Researcher: The target is a DUF2914 domain-containing protein from Gammaproteobacteria: MCKTLVRAMVASALMLVFSLPAWAEGTIARAQFSTDVIDREPIDDIGPTVKVEYGEIQKVYFFTDLRDMSGTRVVHRWTLDGDSQAEVAFDIGGDRWRVWSSKRLLPGFDGKWAVEIVQDGEIIETRSFDYVDDY

The starting antibody Fv, numbered sequentially along each chain, is: VH: EVQLVQSGAEVKKPGSSVKVSCKASGGTFRGHYISWVRQAPGQGLEWMGVIFTGYGITNYAQKFQGRVTITADESTSTAYMELSSLRSEDTAVYYCARGLRGFKALAYWGQGTLVTVSS VL: NFMLTQPHSVSESPGKTVTISCTRSSGNIGYKGVQWYQQRPGSAPTTVIYENNKRPSGVPDRFSGSIDSSSNSASLTISGLKTEDEADYYCQSASVFDMVLVFGGGTKLTVL

Co-folded model of the target and the binder:
């Protein structure tokens, strides 16, 4: 959907049906950080700053509501200041697929945390927050 | 003032285990990183692993993975390092050290514990 | 992970200035801080520099730390050398990704 050829094709179509380019399979309906996921739903939407008191540990969840990505592999790649910390992979098995991952924010690991959403090897979206610890 | 006082010197046989204690005073015990660092005779400093007290989260240097266990007892404000399957090359002075600013910097050092491994 | 390389020994006369280098093999030397420890014979290490250039309380201001990004190195500089400064000095950095501490091999400072 982001290429000139796609725009030209859309201009020729008279139908209301949106088609995504084969290379951009599906969409991300929701992506958010949360303090918990209960009954497959995030309970809040936190950020852009997460502040944790000295000596305490905050667990942060990253939730994504994936649409029309069946048959692809999606990865949550957690980074701190651009350095990969962990990857959590999901095999998407349906037209609506909710997945989440989490990370404990340890004292002394303050900085810019992000999750890169990777579909079949390509980063399709990135979300971030600033972790501030108080020590 | 934070102080770390370690248990006394030990002589051990190859194949045995040693458990060194590190008693902290002069502040709260919970919520701090305590690292263990060793130094073989005439050699440099070698980091072994760390515990975050209270939560009991540990990480170990790859060289010691499977042989080292670091624990803490909040009721006595004491951290422990246990090294198993001892060999002569484990002869060293073992230090505990508490972080200055989180994990990355050590500020308070114990006096060291000599562990000698000989037959 | 990365390595920190230090000269095996350095020497200088009392009253003079000495610089001890610490070169990092990969990744940025000053990222997340470089620490320096002093160890006198028979004693536990003590911290003389943390976070690249900061001194703990009680460490004389003749001890200073610096970073040179172009050579990917840290330096401990001791001015006004005293015989009591004769010790082994270690640099140290952290691998935040792996949650490990890395020490340099150490430098013996002799004050002649």
């Amino acid at each position: 959907m982001c290429k000139t050829l796609v725009r030209a094709m859309v201009a020729s179509a008279l139908m209301l049906v949106f088609s995504l380019p084969a290379w951009a399979e599906g969409t991300i309906a929701r992506a958010q950080f949360s303090t918990d996921v209960i009954d497959r739903e995030p309970i809040d939407d936190i950020g852009p700053t997460v502040k944790v008191e000295y000596g305490e540990i905050q667990k942060v969840y990253f939730f994504t509501d994936l649409r029309d990505m069946s048959g692809t592999r999606v990865v949550h790649r957690w980074t701190l200041d651009g350095d990969s910390q962990a990857e959590v992979a999901f095999d998407i098995g349906g037209d609506r697929w909710r997945v989440w991952s989490s990370k404990r924010l340890l004292p002394g690991f303050d900085g810019k945390w992000a999750v890169e959403i990777v579909q079949d090897g390509e980063i399709i979206e990135t979300r971030s927050f600033d972790y501030v610890d108080d020590y | 003032e934070v102080q770390l006082v370690q248990s006394g010197a030990e002589v051990k046989k190859p194949g045995s285990s040693v458990k060194v204690s590190c008693k902290a005073s002069g502040g709260t015990f919970r919520g701090h990183y305590i690292s263990w660092v060793r130094q073989a005779p005439g050699q440099g400093l070698e980091w072994m692993g760390v515990i975050f007290t209270g939560y009991g989260i540990t990480n170990y240097a790859q060289k010691f993975q499977g042989r080292v266990t670091i624990t803490a007892d909040e009721s006595t404000s004491t951290a422990y390092m246990e090294l198993s399957s001892l060999r002569s090359e484990d002869t060293a002075v073992y230090y505990c050290a508490r972080g200055l600013r989180g994990f990355k910097a050590l500020a308070y050092w114990g006096q060291g514990t000599l562990v000698t491994v000989s037959s | 992970n990365f390595m920190l390389t230090q000269p095996h020994s350095v020497s200088e006369s009392p009253g003079k200035t000495v610089t001890i280098s610490c070169t990092r093999s990969s990744g940025n030397i000053g990222y997340k801080g470089v620490q320096w420890y002093q160890q006198r014979p028979g004693s536990a290490p003590t911290t003389v520099i943390y976070e690249n250039n900061k001194r703990p309380s009680g460490v004389p201001d003749r001890f200073s730390g610096s970073i040179d990004s172009s050579s990917n190195s840290a330096s401990l500089t001791i001015s006004g050398l005293k015989t009591e400064d004769e010790a082994d000095y270690y640099c140290q950095s952290a691998s935040v990704f792996d949650m490990v501490l890395v020490f340099g091999g150490g430098t013996k400072l002799t004050v002649l």

Where does it sit?

Modeller: Mostly on loops. The heavy chain covers target Tyr54 to Ile57, Pro107 and Tyr135, while the light chain meets target Asp81, Ser84, Phe109 and Asp110. All structures and binding effects here are computed, with no experimental test.

Researcher: What comes of alanine in place of heavy-chain Phe52, with leucine in place of light-chain Phe97?

Modeller: Predicted binding is essentially unchanged, so the starting design remains the template. Alanine gives up the ring's packing on target Gly55, Ile57 and Pro107, and leucine only grazes target Ser84 and its neighbors. New hydrogen bonds from heavy-chain Arg30 and Tyr55 to the target backbone may compensate.

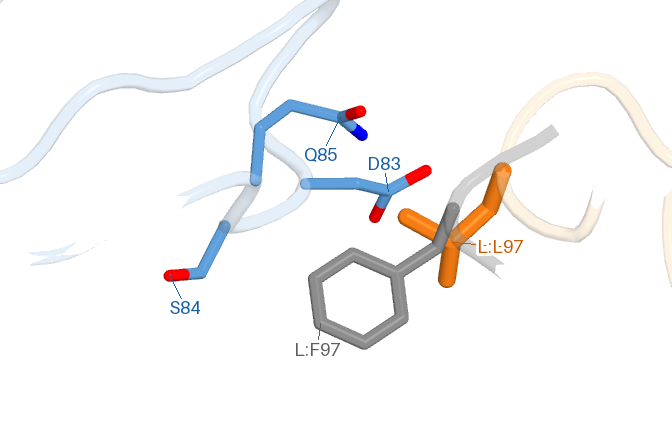
Leucine (orange) in place of light-chain Phe97 (gray), with target Asp83, Ser84 and Gln85 (blue). In every panel, a dashed line is a polar contact in that particular model; the description keeps to bonds found in a majority of the models.

Researcher: And asparagine in place of heavy-chain Tyr55, in CDR-H2?

Modeller: That is predicted to impair binding severely. Tyrosine hydrogen-bonds to target Glu56 and rests against target Ile57. Asparagine is probably too short for both jobs, though the variant cannot be placed reliably.

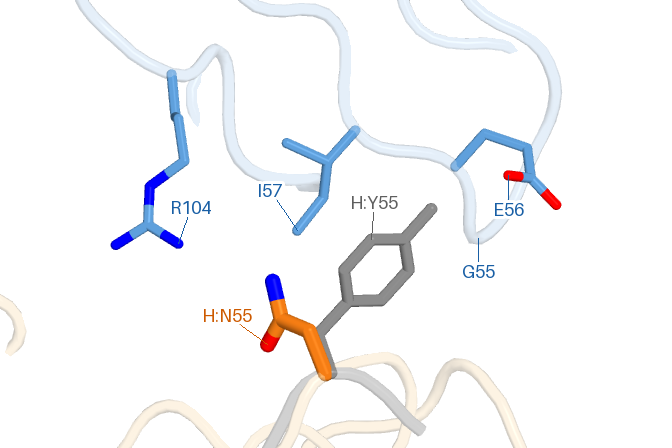
Asparagine in place of heavy-chain Tyr55, overlaid on the template's pose, with target Glu56 and Ile57.

Researcher: In light-chain CDR-L1, what about arginine in place of Tyr31 and asparagine in place of Lys32?

Modeller: The pair comes out level in the prediction and is not kept. Tyrosine's contacts with target Asp81 give way to a hydrogen bond to its backbone and a salt bridge to target Asp83. Asparagine loses lysine's bridge to target Asp81 and its bond to the target Asp110 backbone, so gain and loss may cancel.

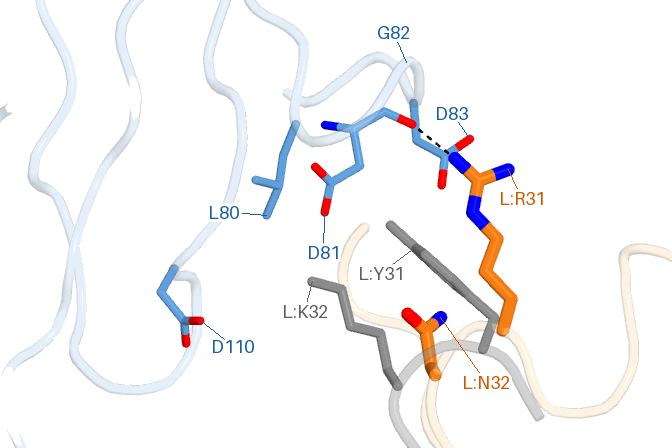
Arginine and asparagine in place of light-chain Tyr31 and Lys32, with target Asp81, Asp83 and Asp110.

Researcher: Tryptophan in place of heavy-chain Phe103, with proline in place of light-chain Met99?

Modeller: The computed effect is neutral, and the template stays. Tryptophan reaches target Gly108 and Phe109, where phenylalanine has no lasting contact, and proline meets target Phe109 as methionine does. The added packing brings no evident benefit.

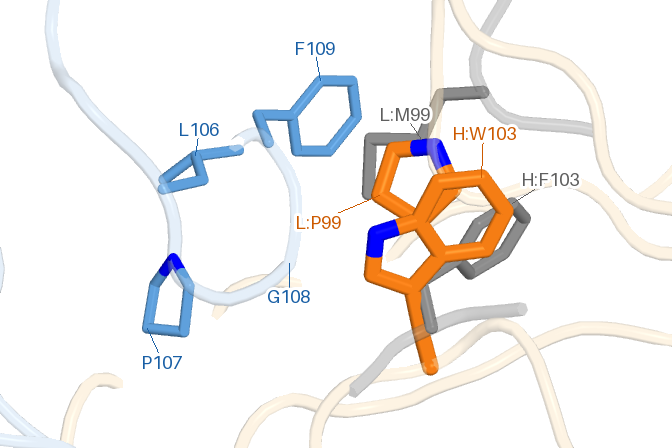
Tryptophan in place of heavy-chain Phe103 and proline in place of light-chain Met99, with target Gly108 and Phe109.

Researcher: Asparagine in place of heavy-chain Gly102, with phenylalanine in place of light-chain Met99?

Modeller: Together they are predicted to boost binding greatly, and both enter the template. Glycine, in CDR-H3, merely brushes target Tyr135, whereas asparagine lies against target Pro107 and Gly108. Phenylalanine, in CDR-L3, keeps target Phe109 and adds Leu106. Heavy-chain Phe103 and Lys104 also settle onto this loop. Fuller coverage of its largely nonpolar surface probably helps, but neither mutation can take the credit alone.

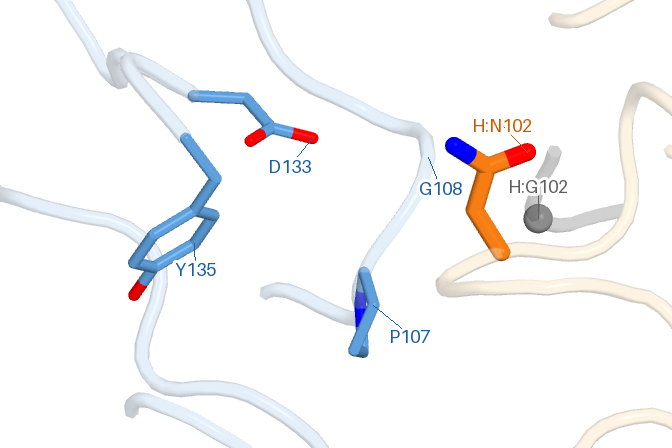
Asparagine in place of heavy-chain Gly102, with target Pro107, Gly108 and Tyr135.

Researcher: In the heavy chain, how about lysine in place of Arg30 and leucine in place of Phe52?

Modeller: This round comes out behind in the prediction. Neither side chain at position 30 holds the target. Leucine only skims target Ile57 and Pro107, where the ring packs, and heavy-chain Tyr55 loses its bond to target Glu56. A looser CDR-H2 is plausible, although the earlier alanine variant argues against size alone as the reason.

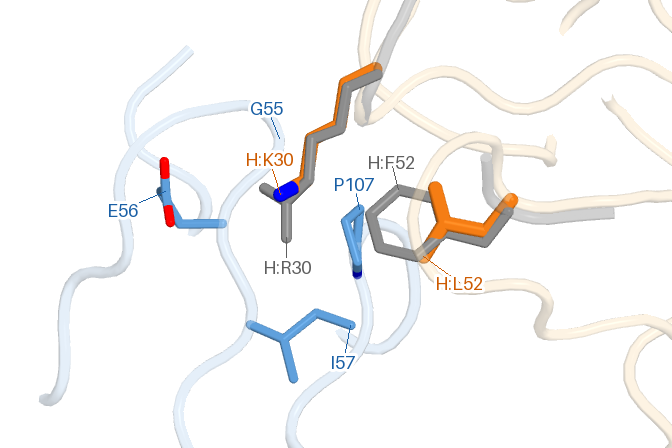
Lysine and leucine in place of heavy-chain Arg30 and Phe52, with target Glu56, Ile57 and Pro107.

Researcher: What of asparagine in place of heavy-chain Arg101 and tyrosine in place of heavy-chain Phe103?

Modeller: They are computed to be strongly unfavorable. Asparagine loses arginine's packing against target Tyr54 and Tyr135, while the new tyrosine keeps target Phe109 but leaves Gly108. The antibody shifts, gaining light-chain contacts and shedding CDR-H2 ones. Arginine's long side chain may help anchor the pose.

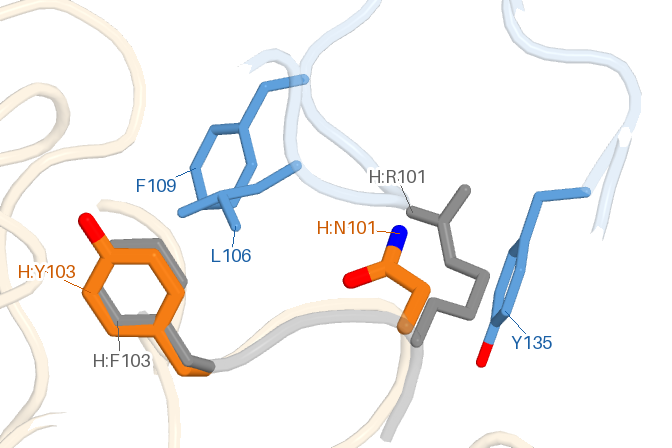
Asparagine and tyrosine in place of heavy-chain Arg101 and Phe103, the template overlaid on the new pose, with target Phe109 and Tyr135.

Researcher: Isoleucine in place of light-chain Phe97?

Modeller: It is predicted to improve binding and joins the template. Both side chains lie against target Asp83, on a strand, and light-chain Phe99 loses touch with target Leu106. The contacts do not explain the gain.

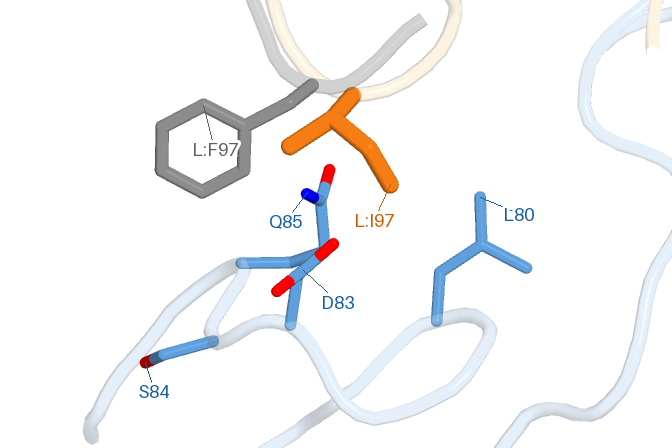
Isoleucine in place of light-chain Phe97, with target Asp83 and Ser84.

Researcher: Arginine in place of both heavy-chain Lys104 and light-chain Tyr31?

Modeller: The variant comes out ahead in the prediction and becomes the template. The heavy-chain arginine retains lysine's salt bridge to target Asp110 and trades packing on target Gly108 for a hydrogen bond to its backbone. The light-chain arginine turns a hydrogen bond with target Asp81 into a salt bridge. Both seem suited to this acidic patch, though their shares are unknown.

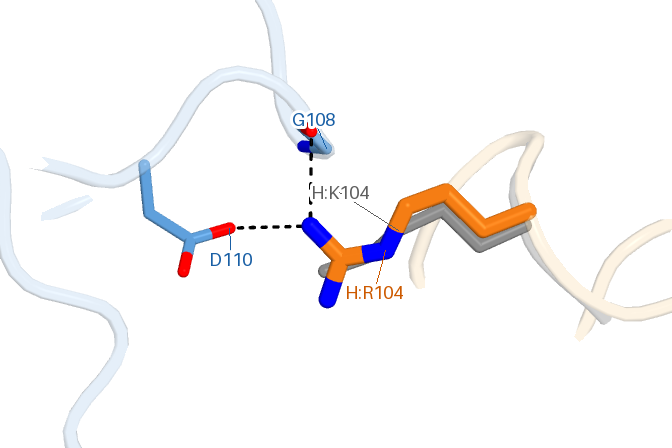
Arginine in place of heavy-chain Lys104, with target Gly108 and Asp110.

Researcher: Then serine in place of heavy-chain Arg101, with asparagine in place of light-chain Arg31?

Modeller: These mutations are predicted to diminish binding. Serine still meets target Tyr54 but misses Tyr135, and neutral asparagine forfeits the bridge to target Asp81. Lost reach, lost charge or both could be responsible.

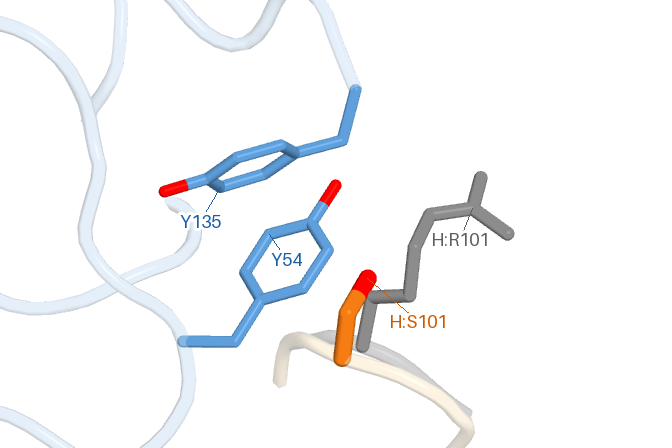
Serine in place of heavy-chain Arg101, with target Tyr54 and Tyr135.

Researcher: Leucine in place of heavy-chain Phe52, with tryptophan in place of light-chain Val96?

Modeller: The prediction puts this pair far behind. Leucine touches only target Pro107, abandoning the ring's contacts with target Gly55 to Ile57 and Leu106. Tryptophan adds target Leu80 to valine's contact with target Phe109, but the antibody moves, and heavy-chain Tyr55 loses its bond to target Glu56. More bulk on one side and less on the other may tip the pose.

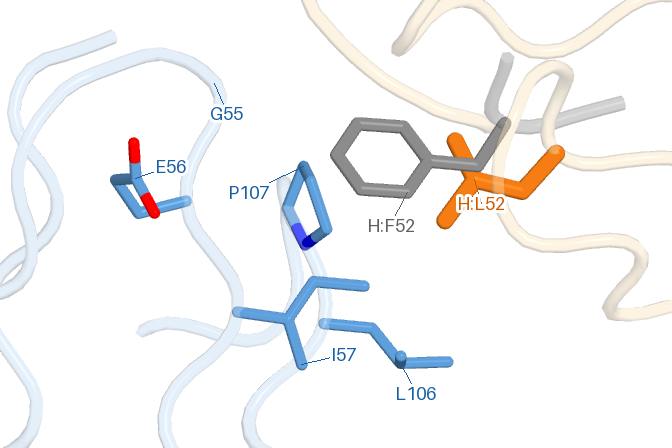
Leucine in place of heavy-chain Phe52, with target Gly55 to Ile57, Leu106 and Pro107.

Researcher: What about histidine in place of heavy-chain Tyr33, in CDR-H1?

Modeller: It is predicted to diminish binding sharply. Tyrosine both rests on target Pro107 and hydrogen-bonds to its backbone. The smaller ring may not span that distance, but the variant's pose is too uncertain to tell.

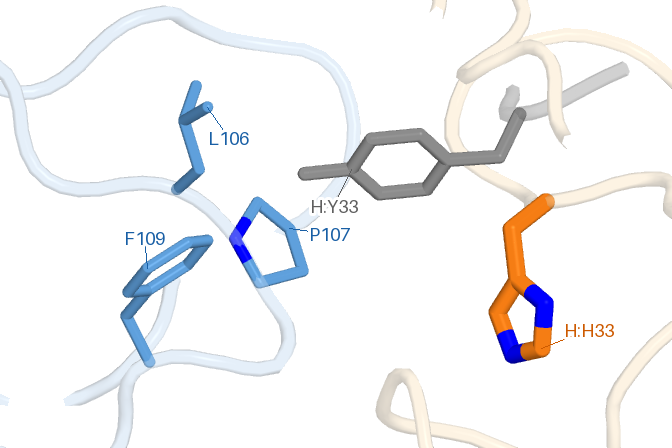
Histidine in place of heavy-chain Tyr33, with target Leu106, Pro107 and Phe109.

Researcher: And phenylalanine in place of heavy-chain Tyr33, with leucine in place of heavy-chain Phe52?

Modeller: That combination is computed to be highly unfavorable. Phenylalanine stays on target Pro107 but lacks the hydroxyl for the backbone bond. Leucine retains only target Ile57, and heavy-chain Tyr55 again loses its bond to target Glu56. The losses may add up.

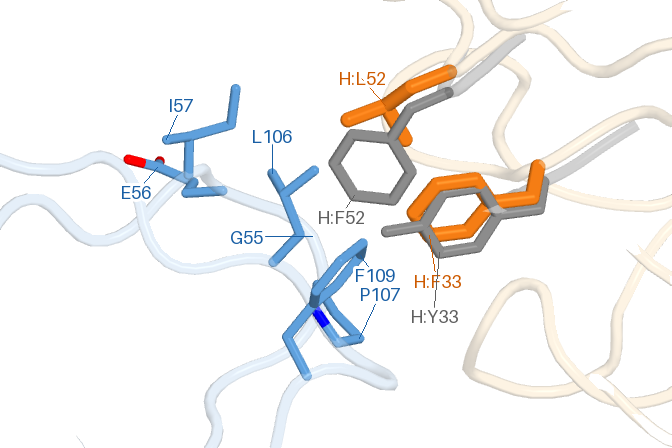
Phenylalanine and leucine in place of heavy-chain Tyr33 and Phe52, with target Glu56, Ile57 and Pro107.

Researcher: In the heavy chain, tryptophan in place of Phe103 and asparagine in place of Arg104?

Modeller: They are predicted to impair binding greatly. Tryptophan keeps target Phe109 but not Gly108. Asparagine loses both the bridge to target Asp110 and the bond to the target Gly108 backbone. Since tryptophan is tolerated in an earlier pairing, asparagine is the likelier cause, though the template differs.

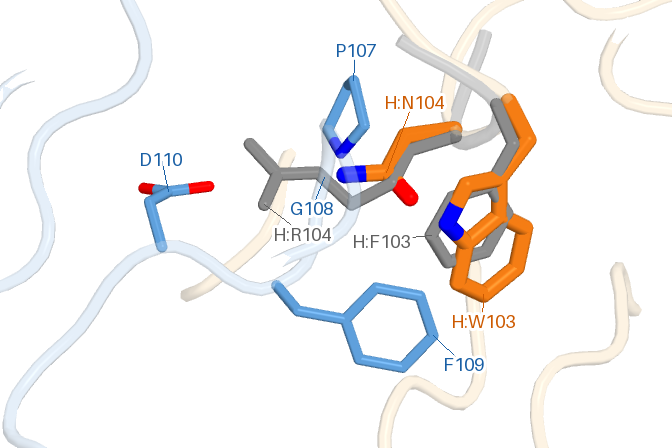
Tryptophan and asparagine in place of heavy-chain Phe103 and Arg104, with target Gly108, Phe109 and Asp110.

Researcher: Phenylalanine in place of heavy-chain Tyr33, with leucine in place of light-chain Val96?

Modeller: In the prediction, it falls behind the template. Leucine meets target Phe109 as valine does, while phenylalanine again loses the bond to target Pro107. New backbone hydrogen bonds elsewhere apparently fail to offset that loss and thinner CDR-H2 packing.

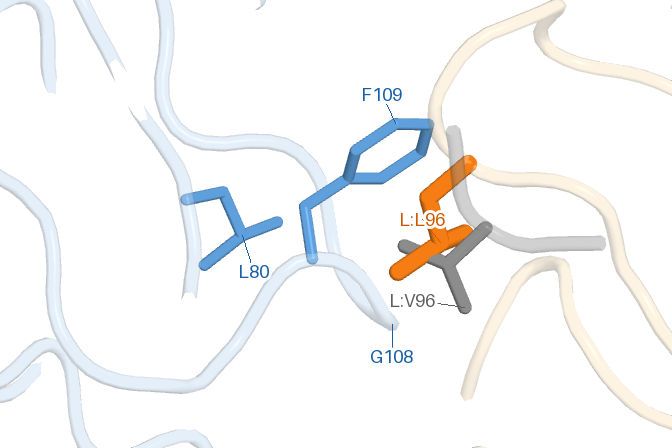
Leucine in place of light-chain Val96, with target Leu80, Gly108 and Phe109.

Researcher: Which design leads overall?

Modeller: The template from round nine, far ahead of the start in predicted binding, with a confidently modelled interface. It carries heavy-chain Asn102 and Arg104 and light-chain Arg31, Ile97 and Phe99: VH: EVQLVQSGAEVKKPGSSVKVSCKASGGTFRGHYISWVRQAPGQGLEWMGVIFTGYGITNYAQKFQGRVTITADESTSTAYMELSSLRSEDTAVYYCARGLRNFRALAYWGQGTLVTVSS VL: NFMLTQPHSVSESPGKTVTISCTRSSGNIGRKGVQWYQQRPGSAPTTVIYENNKRPSGVPDRFSGSIDSSSNSASLTISGLKTEDEADYYCQSASVIDFVLVFGGGTKLTVL

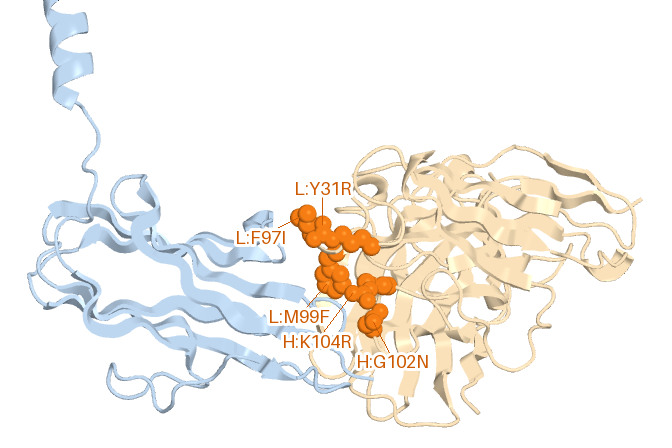
The final complex, target pale blue and antibody pale orange, with side chains that differ from the start as orange spheres.

Researcher: So what does this target want from a binder?

Modeller: The predictions favor enclosing target Pro107 to Phe109 with heavy-chain Tyr33, hydroxyl included, Asn102 and Phe103, plus nonpolar light-chain Val96 and Phe99. They favor aromatic heavy-chain Phe52 and Tyr55 against target Gly55 to Ile57, and long heavy-chain Arg101 against target Tyr54 and Tyr135. Positive charge suits the acidic edge: heavy-chain Arg104 for target Asp110, and light-chain Arg31 and Lys32 for target Asp81. Beside target Asp83, isoleucine is preferred to phenylalanine at light-chain 97.

The clearest things to avoid are histidine at heavy-chain 33 and asparagine at heavy-chain 55. On the evidence of paired mutations only, the predictions also disfavor heavy-chain Phe33 or Leu52, short side chains at heavy-chain 101 and 104, and extra bulk at light-chain 96.